The target is the type III-B CRISPR module-associated protein Cmr5 from Bacteroidota.

Target sequence: MKSIAQARAKFAWECASKYNSLETDSEEDKKRKKKAKDEYSAIVDKVPTYIKTNGLLNTLAFLYSKKGSGKNGEVLKNIREWLTHSEYGLLSLNPNTDEQLMTHLTTSATAKDLIQCTTEVLALFNWLRRFAKSE

Starting minibinder: KKKKLSKKKQKLADRLLKKAKKQLKKFKKAFKDFFADDDDDDLSEEEYDEMAREAFLLALRFDILILAEENGFDAEELEVVREIFKRALS

Structure prediction before any mutation:
């Protein structure tokens, strides 16, 4: 039987492994992918700590405010896509966009919803931090 | 169209606003610390402050919602509080 725990690890792997180099990549491509993975990893490493000290919404607002820079937008997208996962998602957004995520969490979500989302995001990042560092 | 808050609810909103103004200062610091290693941007201190303020206002909407839920604000009263905060912190 597949579980949410297995699905979470699989989702985290898919998010992080897109930056992994292949042996057949050119040296230029390997350098580019390494830079991208380092940028992604730097953000992913910070997210759990800032969630624990500043809360989920503040951390999402940080990423949203600079989503066009570096890998901030990609990390925000990863969080949104996991929270709206078709089988295990806690949220249903229409449209499924970063803007609607922030609107929903700030206007419609209950305190219980936010606690549940926070717990789930932290669980995701236990895997994501691991996979973002290793090749 | 302006709904008036009771004196009790107005005092609660005022206390949250006072707390929010202090929290904005902490939030600006945390925002800059979070992005301290972003060598690729050329944003000024003023641009960072504006980005942080906008992010704070977005997150603050949840704190206002919690205040309303805990203290029996109806939908019209919630909207009054949101307008007060938007004006005071913009």
């Amino acid at each position: 039987m597949k579980s949410i725990a297995q699905a979470r690890a699989k989702f985290a792997w898919e998010c992080a492994s897109k930056y992994n180099s292949l042996e057949t990549d050119s040296e230029e491509d390997k350098k580019r992918k390494k830079k991208a993975k380092d940028e992604y990893s730097a953000i992913v490493d910070k997210v759990p700590t800032y969630i624990k000290t500043n809360g989920l919404l503040n951390t999402l607002a940080f990423l949203y405010s600079k989503k066009g820079s570096g890998k901030n937008g990609e990390v925000l997208k990863n969080i949104r896509e996991w929270l709206t996962h078709s089988e295990y998602g806690l949220l249903s957004l229409n449209p499924n966009t970063d803007e609607q995520l922030m609107t929903h969490l700030t206007t419609s979500a209950t305190a219980k919803d936010l606690i549940q989302c926070t717990t789930e995001v932290l669980a995701l990042f236990n895997w994501l931090r691991r996979f973002a560092k290793s090749e | 169209k302006k709904k008036k808050l009771s004196k009790k609810k107005q005092k609660l909103a005022d206390r949250l606003l006072k707390k929010a103004k202090k929290q904005l200062k902490k939030f600006k610091k945390a925002f800059k610390d979070f992005f301290a290693d972003d060598d690729d941007d050329d944003l000024s201190e003023e641009e960072y402050d504006e980005m942080a303020r906008e992010a704070f206002l977005l997150a603050l909407r949840f704190d206002i919602l919690i205040l309303a839920e805990e203290n029996g604000f109806d939908a019209e009263e919630l909207e009054v509080v949101r307008e007060i905060f938007k004006r005071a912190l913009s």

All structures and outcomes here were computed rather than measured, so they are plausible but untested predictions.

## Mutant 1: F35K

The F35K mutant ranked lower than the starting design. F35, in the binder's first helix, had rested against target F62 and K66. The lysine variant could not be placed reliably, perhaps because it gave up the ring and brought a positive charge near target K66.

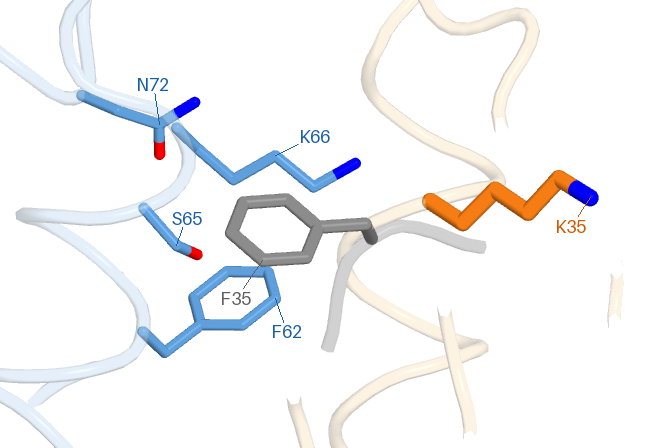
F35K beside target F62, S65, K66 and N72, with the old side chain gray, the new one orange and target residues blue. These views use one predicted model apiece and draw its polar contacts as dashes; only those that persist from model to model count as bonds in the text.

## Mutant 2: F31V

Substituting F31V, one turn earlier, lowered the ranking. The binder's phenylalanine had touched target F62 and S65, and with valine the pose was uncertain. A short, branched side chain probably could not reach that surface.

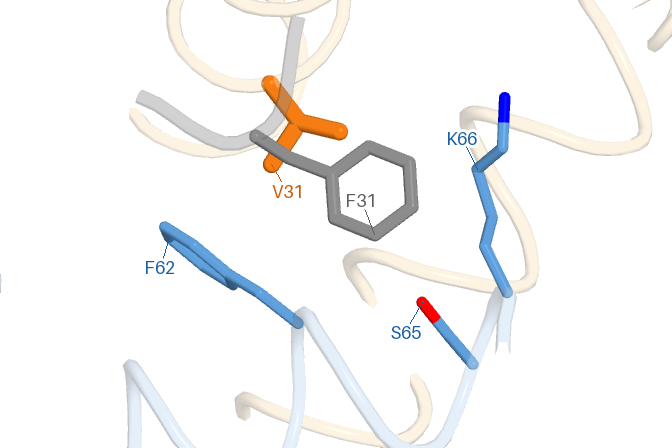
F31V laid onto the earlier design's pose, near target F62, S65 and K66.

## Mutant 3: F31L

F31L ranked lower and gave no dependable pose. Leucine is longer than valine and still hydrophobic, so the contact with target F62 and S65 seemed to need the size or flat face of a ring.

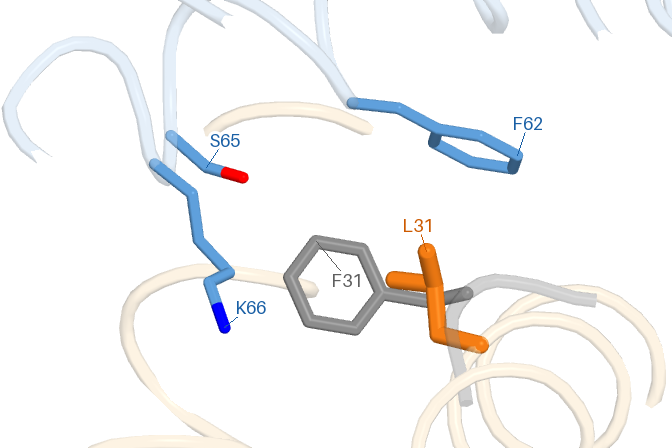
F31L superimposed on the earlier design's pose, with target F62, S65 and K66.

## Mutant 4: A59G

With A59G, the design ranked lower. A59, in the binder's second helix, had sat against target L57 and N58, and the mutant's placement was unresolved. Glycine removes the methyl group and tends to loosen helices, either of which may have mattered.

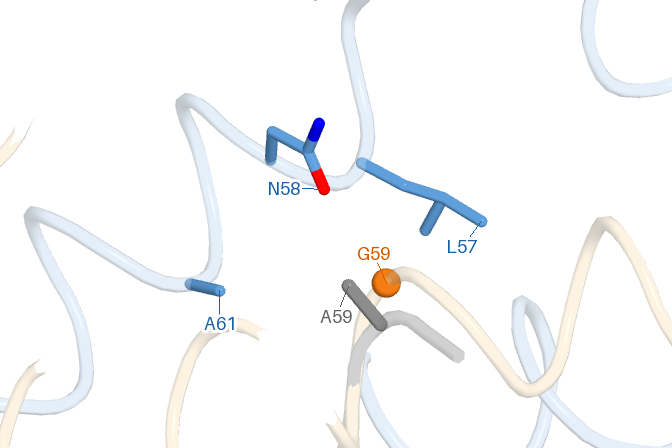
A59G next to target L57, N58 and A61.

## Mutant 5: M51R

M51R left the ranking about level and was not kept. In the second helix, methionine had lain along target S65 and K66, whereas arginine hydrogen-bonded to the backbone of S65. Elsewhere, binder F62 lost touch with target T110, and binder L65 with target T107. The new bond may simply have offset the lost packing.

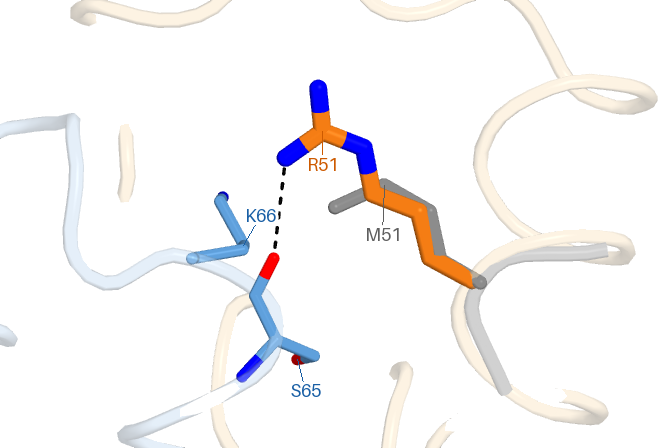
M51R alongside target S65 and K66.

## Mutant 6: F34S

The binder ranked lower with F34S. In the first helix, F34 had nestled among target K46, Y50, F62 and L63, its backbone hydrogen-bonded to K46. No convincing complex emerged with serine, which presumably left this largely hydrophobic patch unfilled.

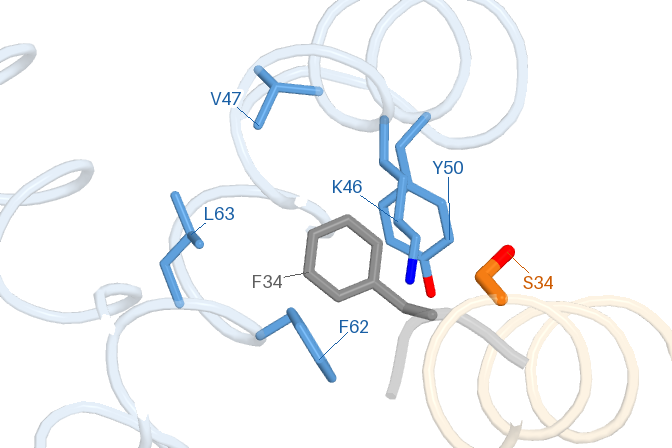
F34S among target K46, V47, Y50, F62 and L63.

## Mutant 7: A55F

A55F ranked below the running best, still the starting design. The alanine, in the second helix, had faced target A61, and the mutant's pose was unreliable. Two facing alanines suggest a close approach between helices, with too little room for a ring.

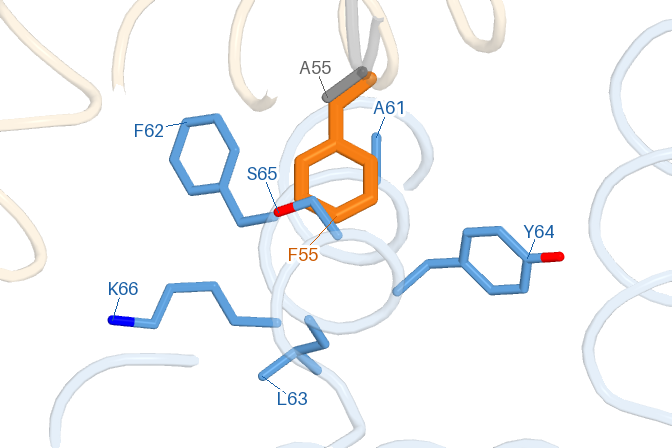
A55F overlaid on the earlier design's pose, against target A61 through K66.

## Mutant 8: F27R

Introducing F27R moved the design down the ranking. F27, in the first helix, had covered target N58 and F62. Arginine yielded no trustworthy placement, and its charged tip was probably a poor partner for the target's aromatic ring at this spot.

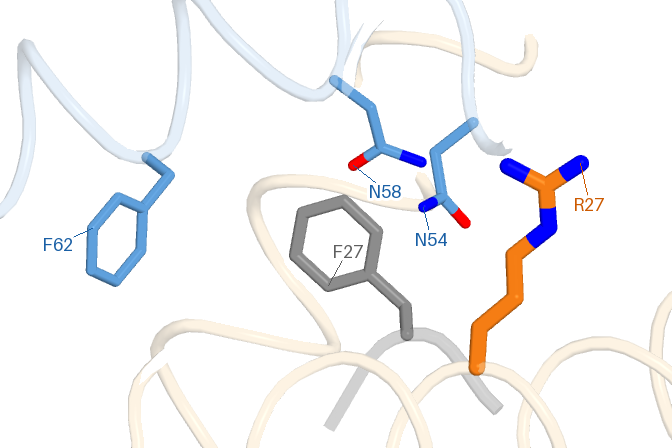
F27R near target N54, N58 and F62.

## Mutant 9: F62H

The binder substitution F62H ranked higher and became the running best. This second-helix phenylalanine had touched target L57, T110, A111 and L114. Histidine kept L57 and L114, traded the others for T106, and hydrogen-bonded to the backbone of target A109. Its own backbone also bonded to that of T106. A polar ring apparently suited a site where hydrophobic side chains border available backbone groups.

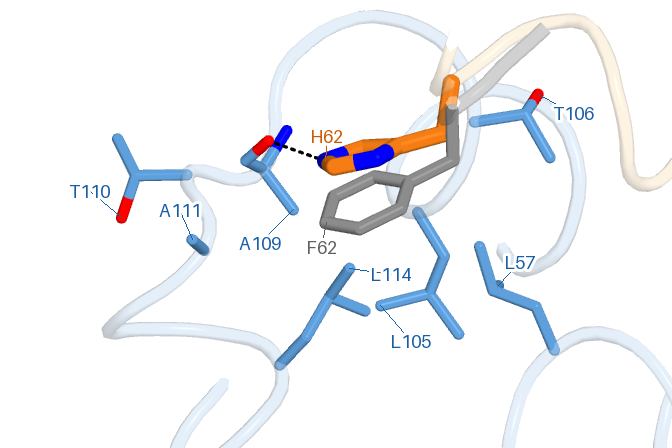
Binder F62H with target L57, L105, T106, A109, T110, A111 and L114.

## Mutant 10: Y48W

Added to the F62H design, Y48W ranked far lower. Y48, in the second helix, had hydrogen-bonded to target K66, and with tryptophan the pose became doubtful. The bulkier indole has no hydroxyl to accept a bond from lysine, a likely reason for the drop.

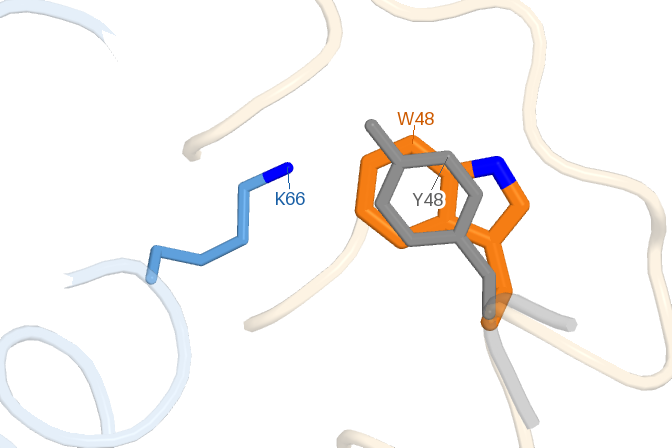
Y48W beside target K66.

## Mutant 11: F34V

F34V fell far below the running best. There, binder F34 contacted target K46, Y50, F62 and L63, and its backbone bonded to both K46 and Y50. The valine mutant had no credible placement. Taken with serine, this suggested that the site needed bulk as well as hydrophobicity.

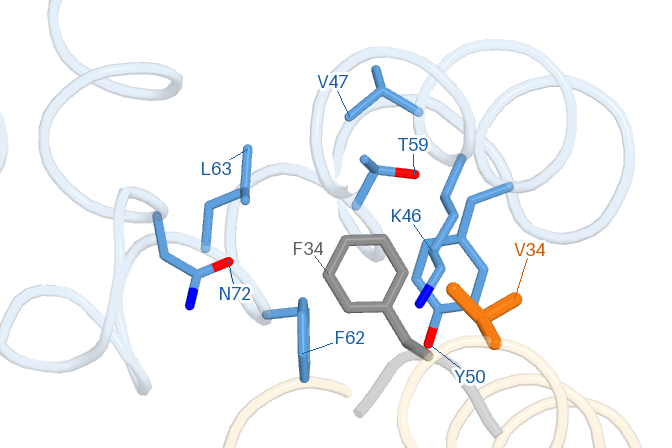
F34V amid target K46, V47, Y50, T59, F62, L63 and N72.

## Mutant 12: L58F

The L58F mutant ranked lower. Leucine, in the second helix, had touched both target Y64 and M102, but phenylalanine kept only M102, suggesting a poorer fit for the rigid ring. Binder M51 gained contact with target S65, and binder D40 no longer sat near the like charge of target E39, but these changes evidently did not compensate.

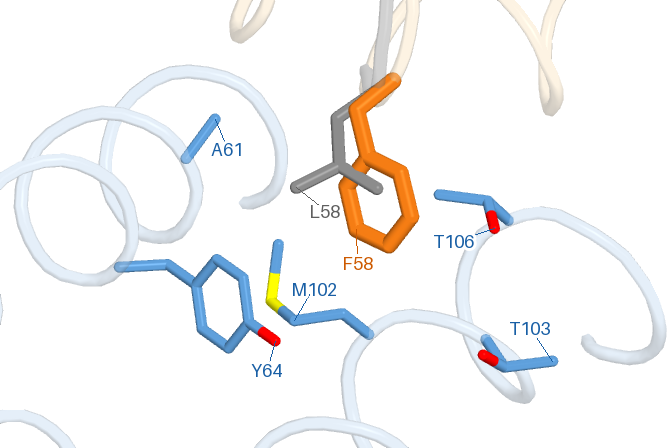
L58F with target A61, Y64, M102, T103 and T106.

## Mutant 13: F34D

A far lower ranking followed F34D, and its pose could not be established. Target K46 might seem a partner for aspartate, but the binder's ring had also covered target Y50, F62 and L63. Like serine and valine, aspartate was probably too small, and burying its charge would add a further cost.

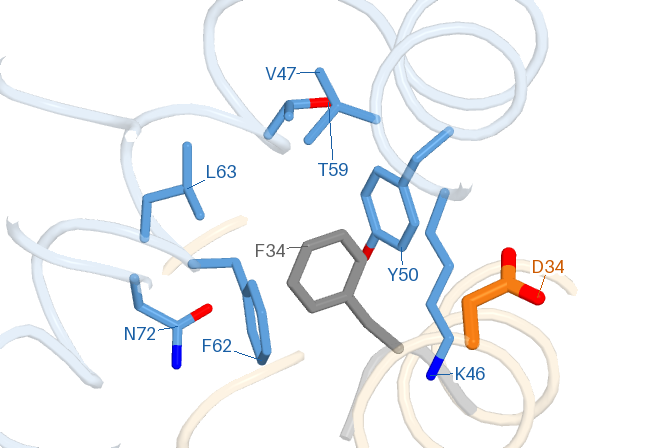
F34D surrounded by target K46, V47, Y50, T59, F62, L63 and N72.

## Mutant 14: F35H

F35H ranked higher and joined F62H in the running best. Phenylalanine had leaned on target F62 and K66. Histidine stayed against K66 and exchanged the packing with F62 for a hydrogen bond to its backbone. In the binder's loop, D38 gained a hydrogen bond to target S69, while D37 lost its salt bridge to target K46. Unlike the lysine tried in the starting design, histidine offered a compact, mostly neutral ring, which may explain the difference.

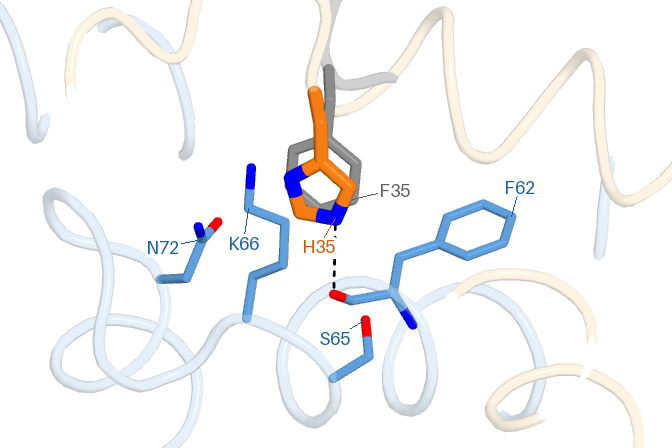
F35H near target F62, S65, K66 and N72.

## Mutant 15: F31L

Tried on the design carrying both histidines, F31L ranked far lower. Leucine still touched target F62 but no longer reached S65. Binder D37 regained its salt bridge to target K46, but hydrogen bonds were lost from the binder's F34 backbone to target Y50, from binder D38 to target S69, and from binder Y48 to target K66. The ring at position 31 thus seemed to help seat the surrounding interface.

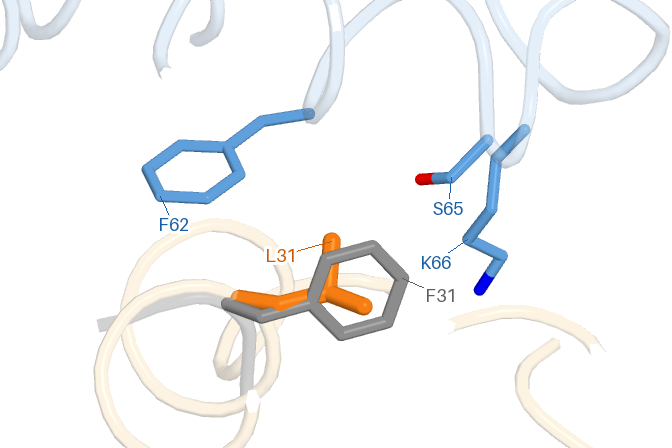
F31L next to target F62, S65 and K66.

## Mutant 16: L65H

With L65H, the design ranked higher and the substitution was kept. The binder's leucine, in the second helix, had simply rested on target T107. Histidine preserved that contact and added a hydrogen bond to the T107 backbone, the likely source of the gain.

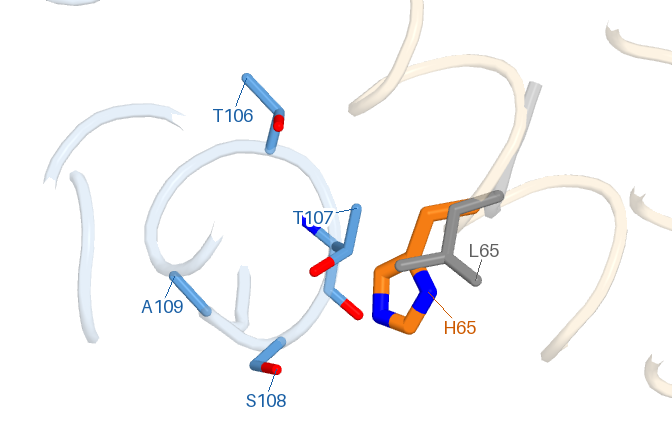
Binder L65H beside target T106, T107, S108 and A109.

## What the target wants

The best design overall combined F35H, F62H and L65H. It ranked far higher than the start, and its interface was predicted with confidence.

Final sequence: KKKKLSKKKQKLADRLLKKAKKQLKKFKKAFKDFHADDDDDDLSEEEYDEMAREAFLLALRHDIHILAEENGFDAEELEVVREIFKRALS

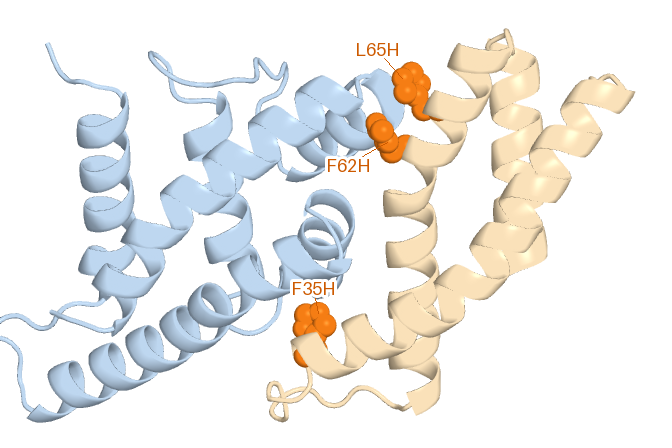
The whole final complex, with the target pale blue, the binder pale orange and the side chains that differ from the start as orange spheres.

On the binder's first helix, the predictions favor phenylalanines at 27, 31 and 34, gathered around target F62, with F34 also reaching target K46, V47, Y50 and L63. On the second helix, they favor alanines at 55 and 59, where the target comes close, and leucine at 58 against target Y64 and M102. Binder Y48 is worth keeping for its hydrogen bond to target K66, which also forms salt bridges with binder D38 and D41, although those aspartates were never varied. Position 51 tolerated either methionine or arginine.

At binder positions 35, 62 and 65, the predictions favor histidine, which kept some packing while hydrogen-bonding to the target backbone at F62, A109 and T107, respectively. They disfavor smaller side chains at 31 and 34, charges at 27 and 34, lysine at 35, bulkier rings at 48, 55 and 58, and glycine at 59.